# Design review: a minibinder against a carrier domain-containing protein

Target, a carrier domain-containing protein or one domain of it: MSNEQSDDLMSVISEVFAPLEVSRDSTFDDLTADSVSLLRLMVAIQSKFDVDLDVVDMFTVGNVGELIDLVEGRMAHRGVAST

Starting binder, 94 residues: SIITPREREGIIAFIEDLVARLLREIRANAVSPELLARYEAEKPPLEAQGDGYLAQIRSGEIGDRESISEAFLALLVRGEEILAEVKRRRAASN

Modelled complex:
Amino acid sequence: MSNEQSDDLMSVISEVFAPLEVSRDSTFDDLTADSVSLLRLMVAIQSKFDVDLDVVDMFTVGNVGELIDLVEGRMAHRGVAST
Amino acid sequence: SIITPREREGIIAFIEDLVARLLREIRANAVSPELLARYEAEKPPLEAQGDGYLAQIRSGEIGDRESISEAFLALLVRGEEILAEVKRRRAASN
Repeated sequence: MSNEQSDDLMSVISEVFAPLEVSRDSTFDDLTADSVSLLRLMVAIQSKFDVDLDVVDMFTVGNVGELIDLVEGRMAHRGVAST
Repeated sequence: SIITPREREGIIAFIEDLVARLLREIRANAVSPELLARYEAEKPPLEAQGDGYLAQIRSGEIGDRESISEAFLALLVRGEEILAEVKRRRAASN
């Protein structure tokens, strides 16, 4: 589940920054990210994974790997509270 | 939770950047006189929406993470609606 969700999350991130190649080590500077692209990414992640993610989170993470780790951590936390 | 003064400065700059980039993208798609007129009609209300949020953030009227995120989302959603309409009309003209 987590590997498949991690692949899905990377696919979402890659679509936002296409045609650039995206890896966990990619910084948002590497991807020439701006406020529009970061917000589009935030919305896409919120919609696909139903995770609590906000603007401050998006501006705090330093690279794609940190974003993935943050989102996965929150998804795991939400699963515990679901019942 | 309440944003810090440092976070507030960054957020102000990012809202200004967001509005500018949304308008740039809409303008890039306004390739006909009709679409340019639509861009010119939509630009002032979108700028006013951004300016309103900036004033509220600068004054401290809004300063919590949820209200800040709602402001960004509202601007993005409105900009995306305008962009989608301009793109749809552009495609219909070809």

The site on the target was mostly helical. One stretch held the polar D34, S35 and R40 among the hydrophobic V36, L38, L39, M42 and V43. Another held V55, V56 and F59 beside the acidic D54 and D57, with R74 nearby.

The binder met this surface with helices 1 and 3. From helix 1, F14, L18 and L22 made nonpolar contacts, and D17, R21 and E25 made polar ones. Helix 3 supplied the nonpolar F72 and L76 and the polar R65, S69 and E80. All structures and binding outcomes here came from computed models of the complex, and none was measured. Each round altered the parent sequence, meaning the best design up to that point, and was compared with it.

## The polar contacts at target S35 and R40

In round 1, with D17→L + E80→Y, the binder was predicted to bind the target far less tightly. In the parent sequence, D17 on helix 1 had hydrogen-bonded to the backbone and side chain of target S35, while E80 on helix 3 had formed a salt bridge with target R40. The variant could not be placed reliably on the target, so its contacts were unknown. Leucine cannot make those hydrogen bonds and tyrosine lacks the charge, so either substitution could have been responsible. Neither was kept.

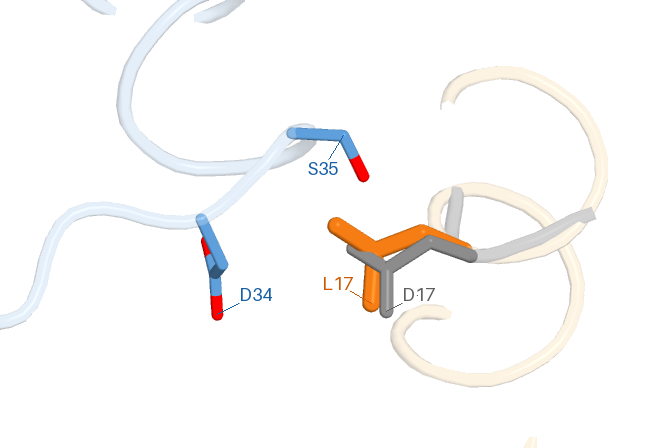
Binder D17→L near target D34 and S35, with the variant laid onto the parent's pose, the old side chain in gray, the new one in orange and target residues in blue. In every panel, a dashed line is a polar contact in that particular model; only those that persist from model to model count as bonds in the text.

## The hydrophobic face and its border at target D34

With F14→V + F72→M in round 2, the predicted affinity for the target stayed about where it was. Binder V14 still lay against target F59, and M72 met target L39 and V55 as the phenylalanine had. Binder S69 also came to rest against target V55. Neither aromatic ring seemed essential when another nonpolar side chain stood in for it, and the parent sequence was retained.

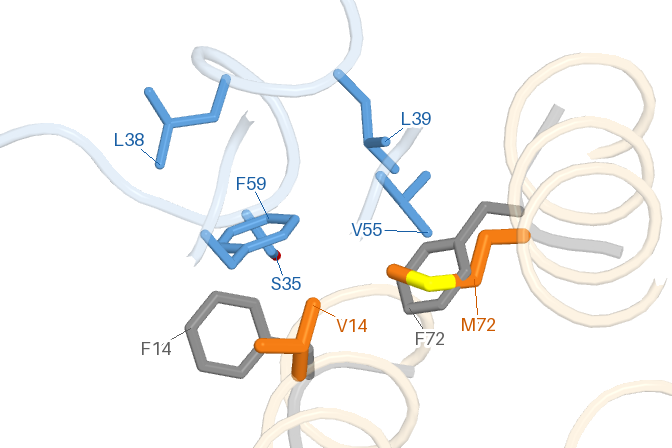
Binder F14→V + F72→M with target S35, L38, L39, V55 and F59.

Round 3 introduced L73→F, and the result was a decline in predicted binding. Binder L73, on helix 3, had only grazed target V43, and the variant gave no dependable binding pose. The larger, rigid ring may have been hard to accommodate, but the contacts could not establish a cause. The leucine stayed.

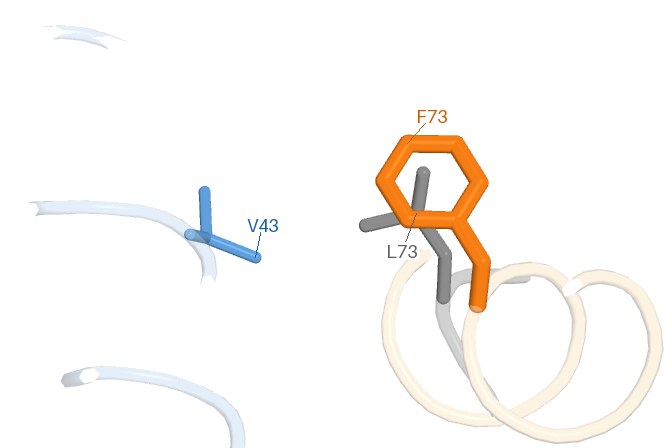
Binder L73→F with target V43.

With the parent sequence as the baseline, R21→G + F72→I in round 4 greatly raised the computed affinity. Binder R21 had leaned on target D34 and formed a salt bridge with it, whereas G21 merely brushed target V36. On helix 3, I72 preserved the contacts with target L39 and V55. Elsewhere, binder I11 reached target F59 and the backbone of F14 gained a hydrogen bond to target S35, although S69 lost its bond to the backbone of target V55.

Removing bulk may have let helix 1 settle more favorably, enough to outweigh the lost salt bridge. The round did not separate the two substitutions, and both entered the parent sequence.

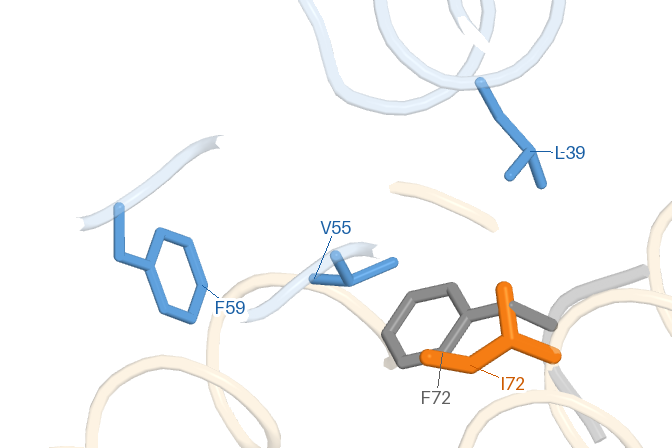
Binder F72→I with target L39, V55 and F59.

## The binder's charged rim

All told, the D17→K variant of round 5 bound the target more weakly in the prediction. The lysine made only glancing contact with target S35, and the aspartate's hydrogen bonds were gone. Binder I11 also lost contact with target F59, as did F14 with target L38. A carboxylate can accept hydrogen bonds from a serine hydroxyl and an exposed backbone amide at the start of a helix, which lysine's ammonium group cannot do. This suggested that D17 helped to position helix 1, and it was retained.

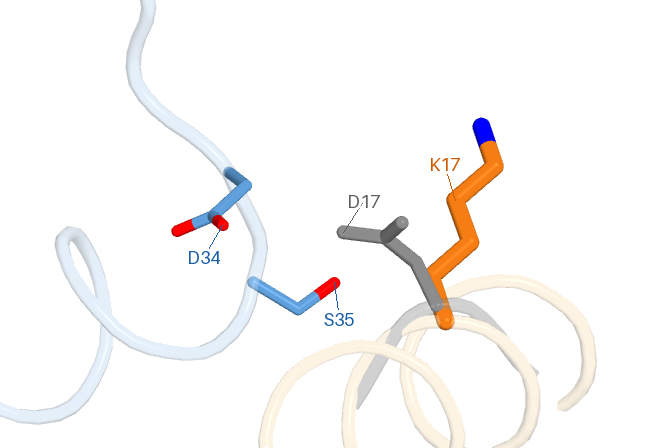
Binder D17→K beside target D34 and S35.

In round 6, with R65→A + E80→N, the modelled binder appeared to bind far less tightly. Binder A65 still touched target V56 but lacked the arginine's salt bridges to target D54 and D57. Further along helix 3, N80 scarcely reached target R40, with which E80 had been paired. Losing charge pairing at both ends of the helix's contact surface was a plausible cause, even though the close approach of binder R65 to the positive target R74 was also removed. The share of each substitution was unresolved, and both were dropped.

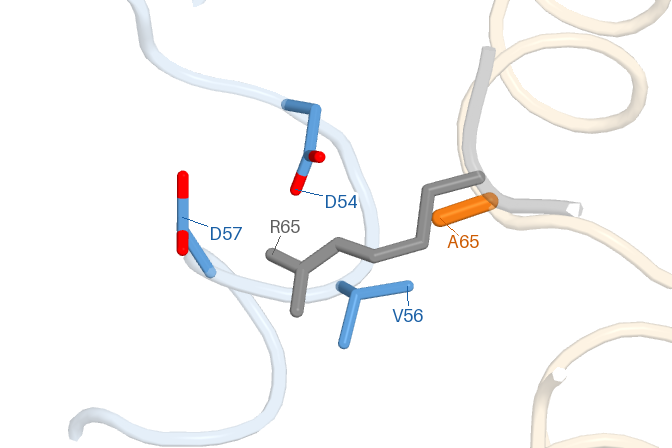
Binder R65→A with target D54, V56 and D57.

## The patch around target V55, V56 and F59

With S69→T + I72→A in round 7, the computed affinity of the binder rose. Binder S69 had only skimmed target D54, but T69 nestled against target M42, D54 and V55 and restored the hydrogen bond to the V55 backbone. Binder A72 kept its contact with target L39 and gave up V55. New packing also appeared between binder R65 and target D54, and between binder L73 and target L39.

Threonine offers a methyl group alongside its hydroxyl, which suits a backbone polar group in hydrophobic surroundings, and alanine may have made room for helix 3 to approach. Neither effect was isolated, and the pair was carried forward.

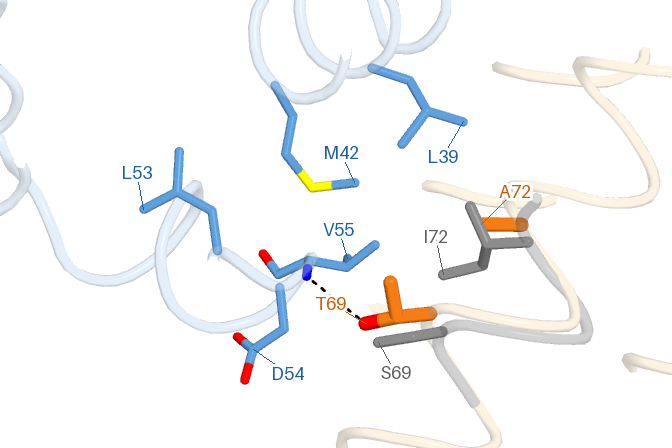
Binder S69→T + I72→A with target L39, M42, L53, D54 and V55.

Introducing I11→A in round 8 brought an improvement in predicted binding. On helix 1, I11 had touched target V56 and F59. The alanine touched only F59, while binder I68 on helix 3 gained a contact with target V55. The benefit belonged to this one substitution, perhaps because the branched isoleucine had held the neighboring helix slightly off the target. A11 joined the parent sequence.

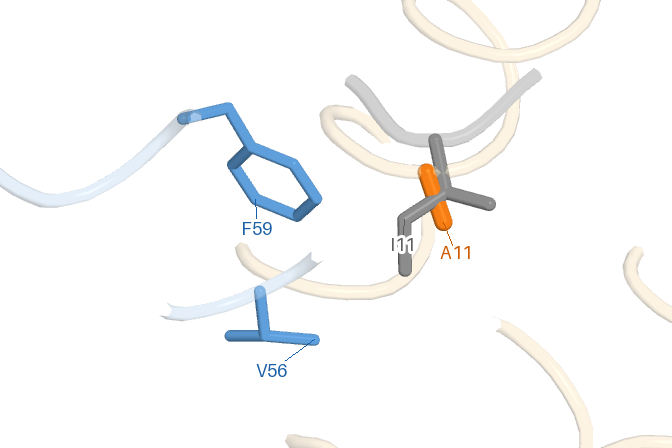
Binder I11→A with target V56 and F59.

Against the updated parent sequence, E7→Q + N29→E in round 9 kept the modelled affinity near baseline. Binder Q7 rested on target V56 as E7 had, so that contact did not seem to need a charge. Binder position 29, also on helix 1, had no consistent target contact with either side chain. The pair was not adopted.

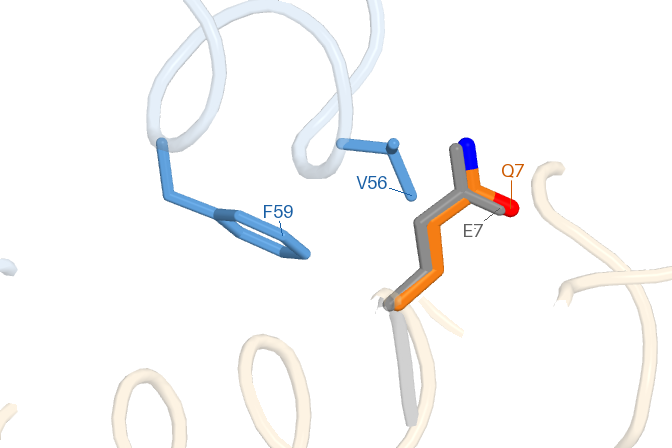
Binder E7→Q with target V56 and F59.

## The acidic edge at target D54 and D57

Overall, the R65→E + L83→R variant of round 10 was predicted to bind much as the parent sequence did. Binder E65 still lay against target D54 and V56, but placed a negative charge near target D54 and D57, where the salt bridges had been. Binder R83 brought a positive charge near target R40, which L83 had hardly touched. Meanwhile, binder T69 gained a hydrogen bond to target D54 and lost its packing against target V55.

These contacts did not explain why the like charges were tolerated. The result did suggest that the R65 salt bridges were dispensable, so the loss in round 6 may have come from removing E80 or from shortening residue 65, although the parent sequence had changed since then. Neither substitution was kept.

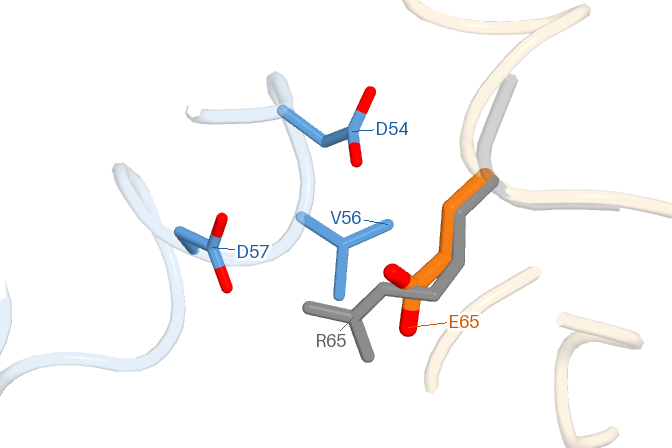
Binder R65→E with target D54, V56 and D57.

## Helix 1 along target D34 to R40

With L22→F in round 11, the binder appeared in the model to bind about as tightly as before. Both side chains lay on target V36. Binder L73 lost its contact with target L39, and binder E25 came near the like-charged target D34. The extra aromatic surface offered no evident net benefit, and L22 remained.

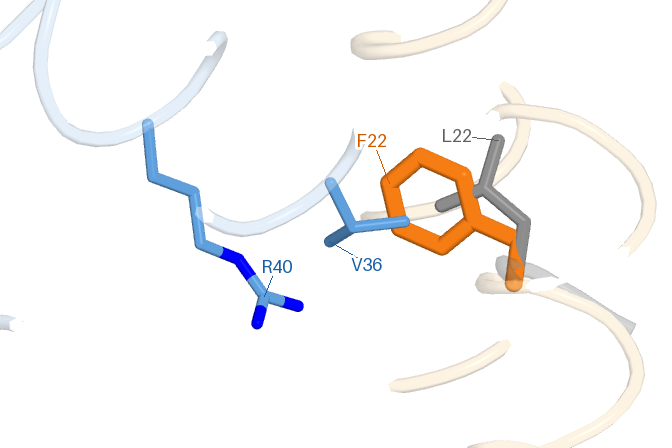
Binder L22→F with target V36 and R40.

With D17→E in round 12, the predicted affinity held roughly steady. The glutamate reproduced the hydrogen bonds to the backbone and side chain of target S35 and also touched target D34. Set beside the lysine and leucine variants, this suggested that the carboxylate mattered more than the length of the side chain bearing it. The parent sequence kept D17.

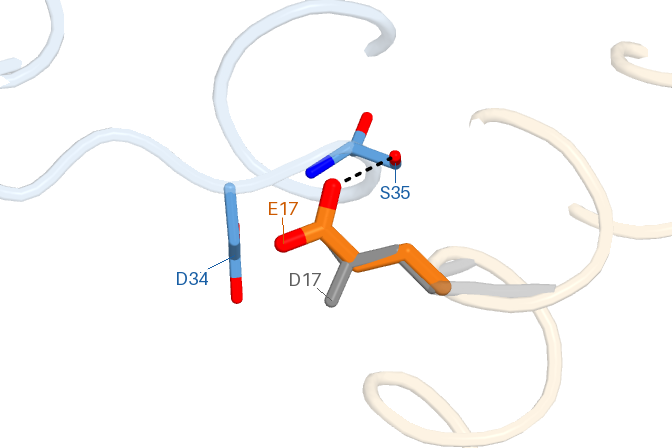
Binder D17→E beside target D34 and S35.

Round 13 introduced L22→S + E25→Q and produced no clear shift in computed binding. Binder S22 retained only faint contact with target V36, and Q25 replaced the salt bridge to target R40 with a hydrogen bond. Binder F14 picked up a contact with target L39. Either the original interactions contributed little or the new ones compensated for them. The parent sequence was unchanged.

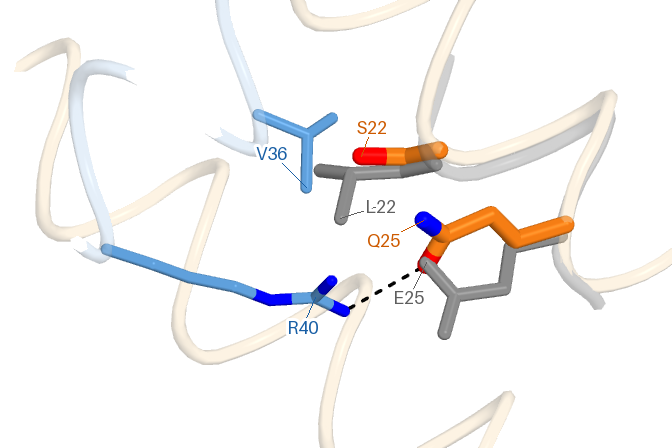
Binder L22→S + E25→Q with target V36 and R40.

## The margin by target V55 and V56, and positions outside the site

Relative to the parent sequence, L46→F + I68→V in round 14 left the expected affinity at about baseline. Binder position 46, on helix 2, made no lasting target contact before or after. Binder V68 met target V55 as I68 had, so the slightly shorter branched side chain seemed sufficient. Neither substitution was carried forward.

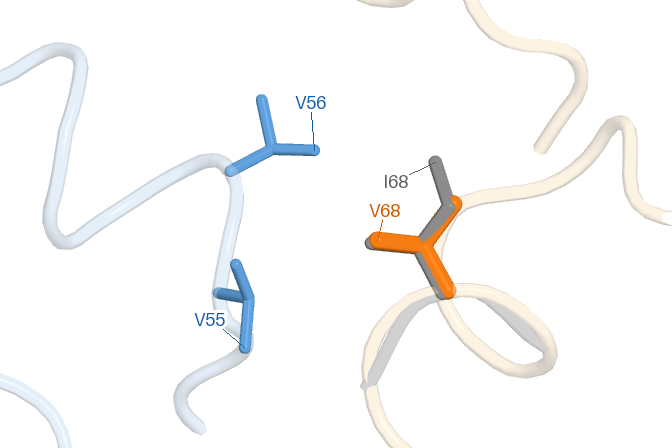
Binder I68→V with target V55 and V56.

On balance, the E9→R + N94→Q variant of round 15 showed no clear difference in predicted binding. Binder position 9 on helix 1 and position 94 in the terminal loop had no stable contact with the target in either design, which probably explained why even a charge reversal had little effect. The pair was set aside.

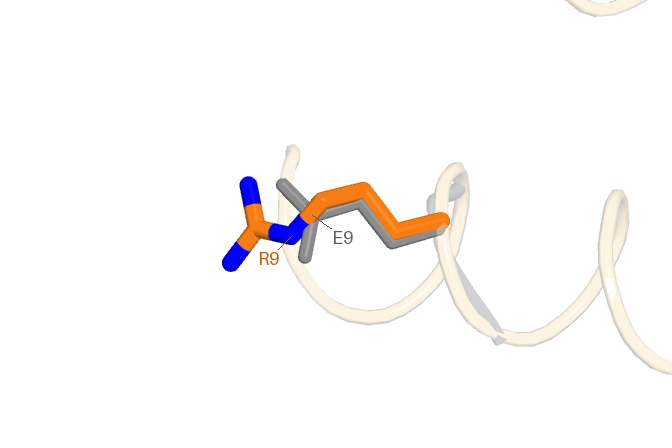
Binder E9→R, with no target residue close enough to be drawn.

In round 16, with E7→T, the binder was predicted to bind about as tightly as the parent sequence. Threonine rested against target V56, as glutamate and glutamine had, which suggested a contact tolerant of both length and charge. E7 was retained.

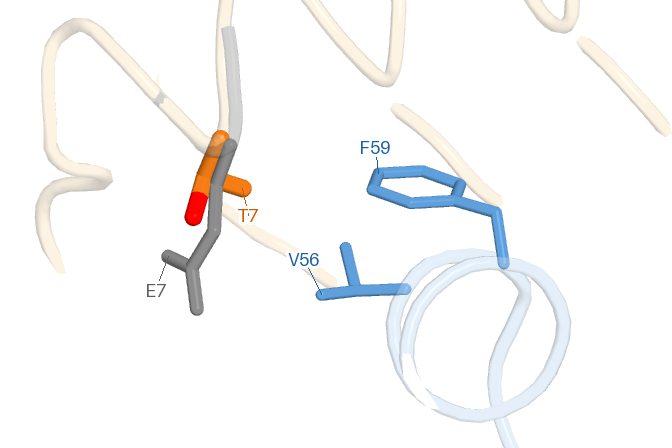
Binder E7→T with target V56 and F59.

## The whole interface

The best design came from round 8. It carried I11→A + R21→G + S69→T + F72→A relative to the start and was predicted to bind far more strongly, with a confidently modelled interface.

Its sequence: SIITPREREGAIAFIEDLVAGLLREIRANAVSPELLARYEAEKPPLEAQGDGYLAQIRSGEIGDRESITEAALALLVRGEEILAEVKRRRAASN

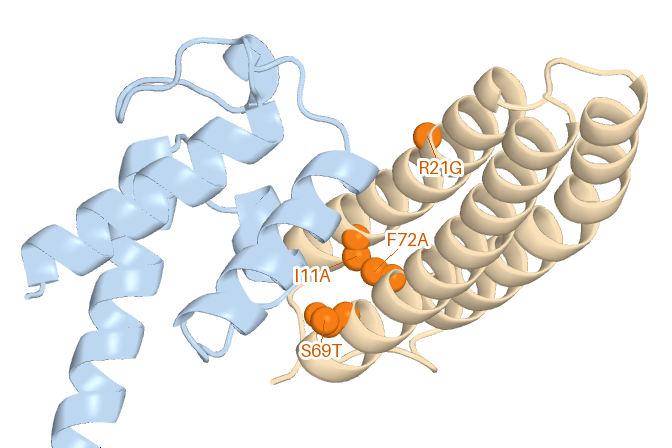
The whole final complex, with the target in pale blue, the binder in pale orange and the side chains that differ from the start as orange spheres.

The predictions favored a nonpolar center with polar contacts around it. On helix 1, F14 covered target S35, L38, V55 and F59, and L18 lay against target S35, V36 and L39. On helix 3, I68 met target V55, while A72, L73 and L76 gathered around target L39. Small side chains featured in each predicted gain: alanine at binder position 11 on its own, and glycine at 21 and alanine at 72 as parts of paired substitutions. Threonine at 69, which arrived with A72, combined packing with a hydrogen bond to the backbone of target V55.

Among the polar positions, the clearest predicted preference was for aspartate or glutamate at binder position 17, facing target S35. An acid at 80, opposite target R40, also looked worth preserving, although it was never changed alone. In the best design, binder R24 supplied the salt bridge to target D34. Binder positions 7, 22, 25 and 68 tolerated the alternatives tried, and 65 accepted glutamate alongside L83→R. The predictions argued against lysine at 17, phenylalanine at 73, and the combinations D17→L + E80→Y and R65→A + E80→N, each of which removed polar contacts from separate parts of the rim.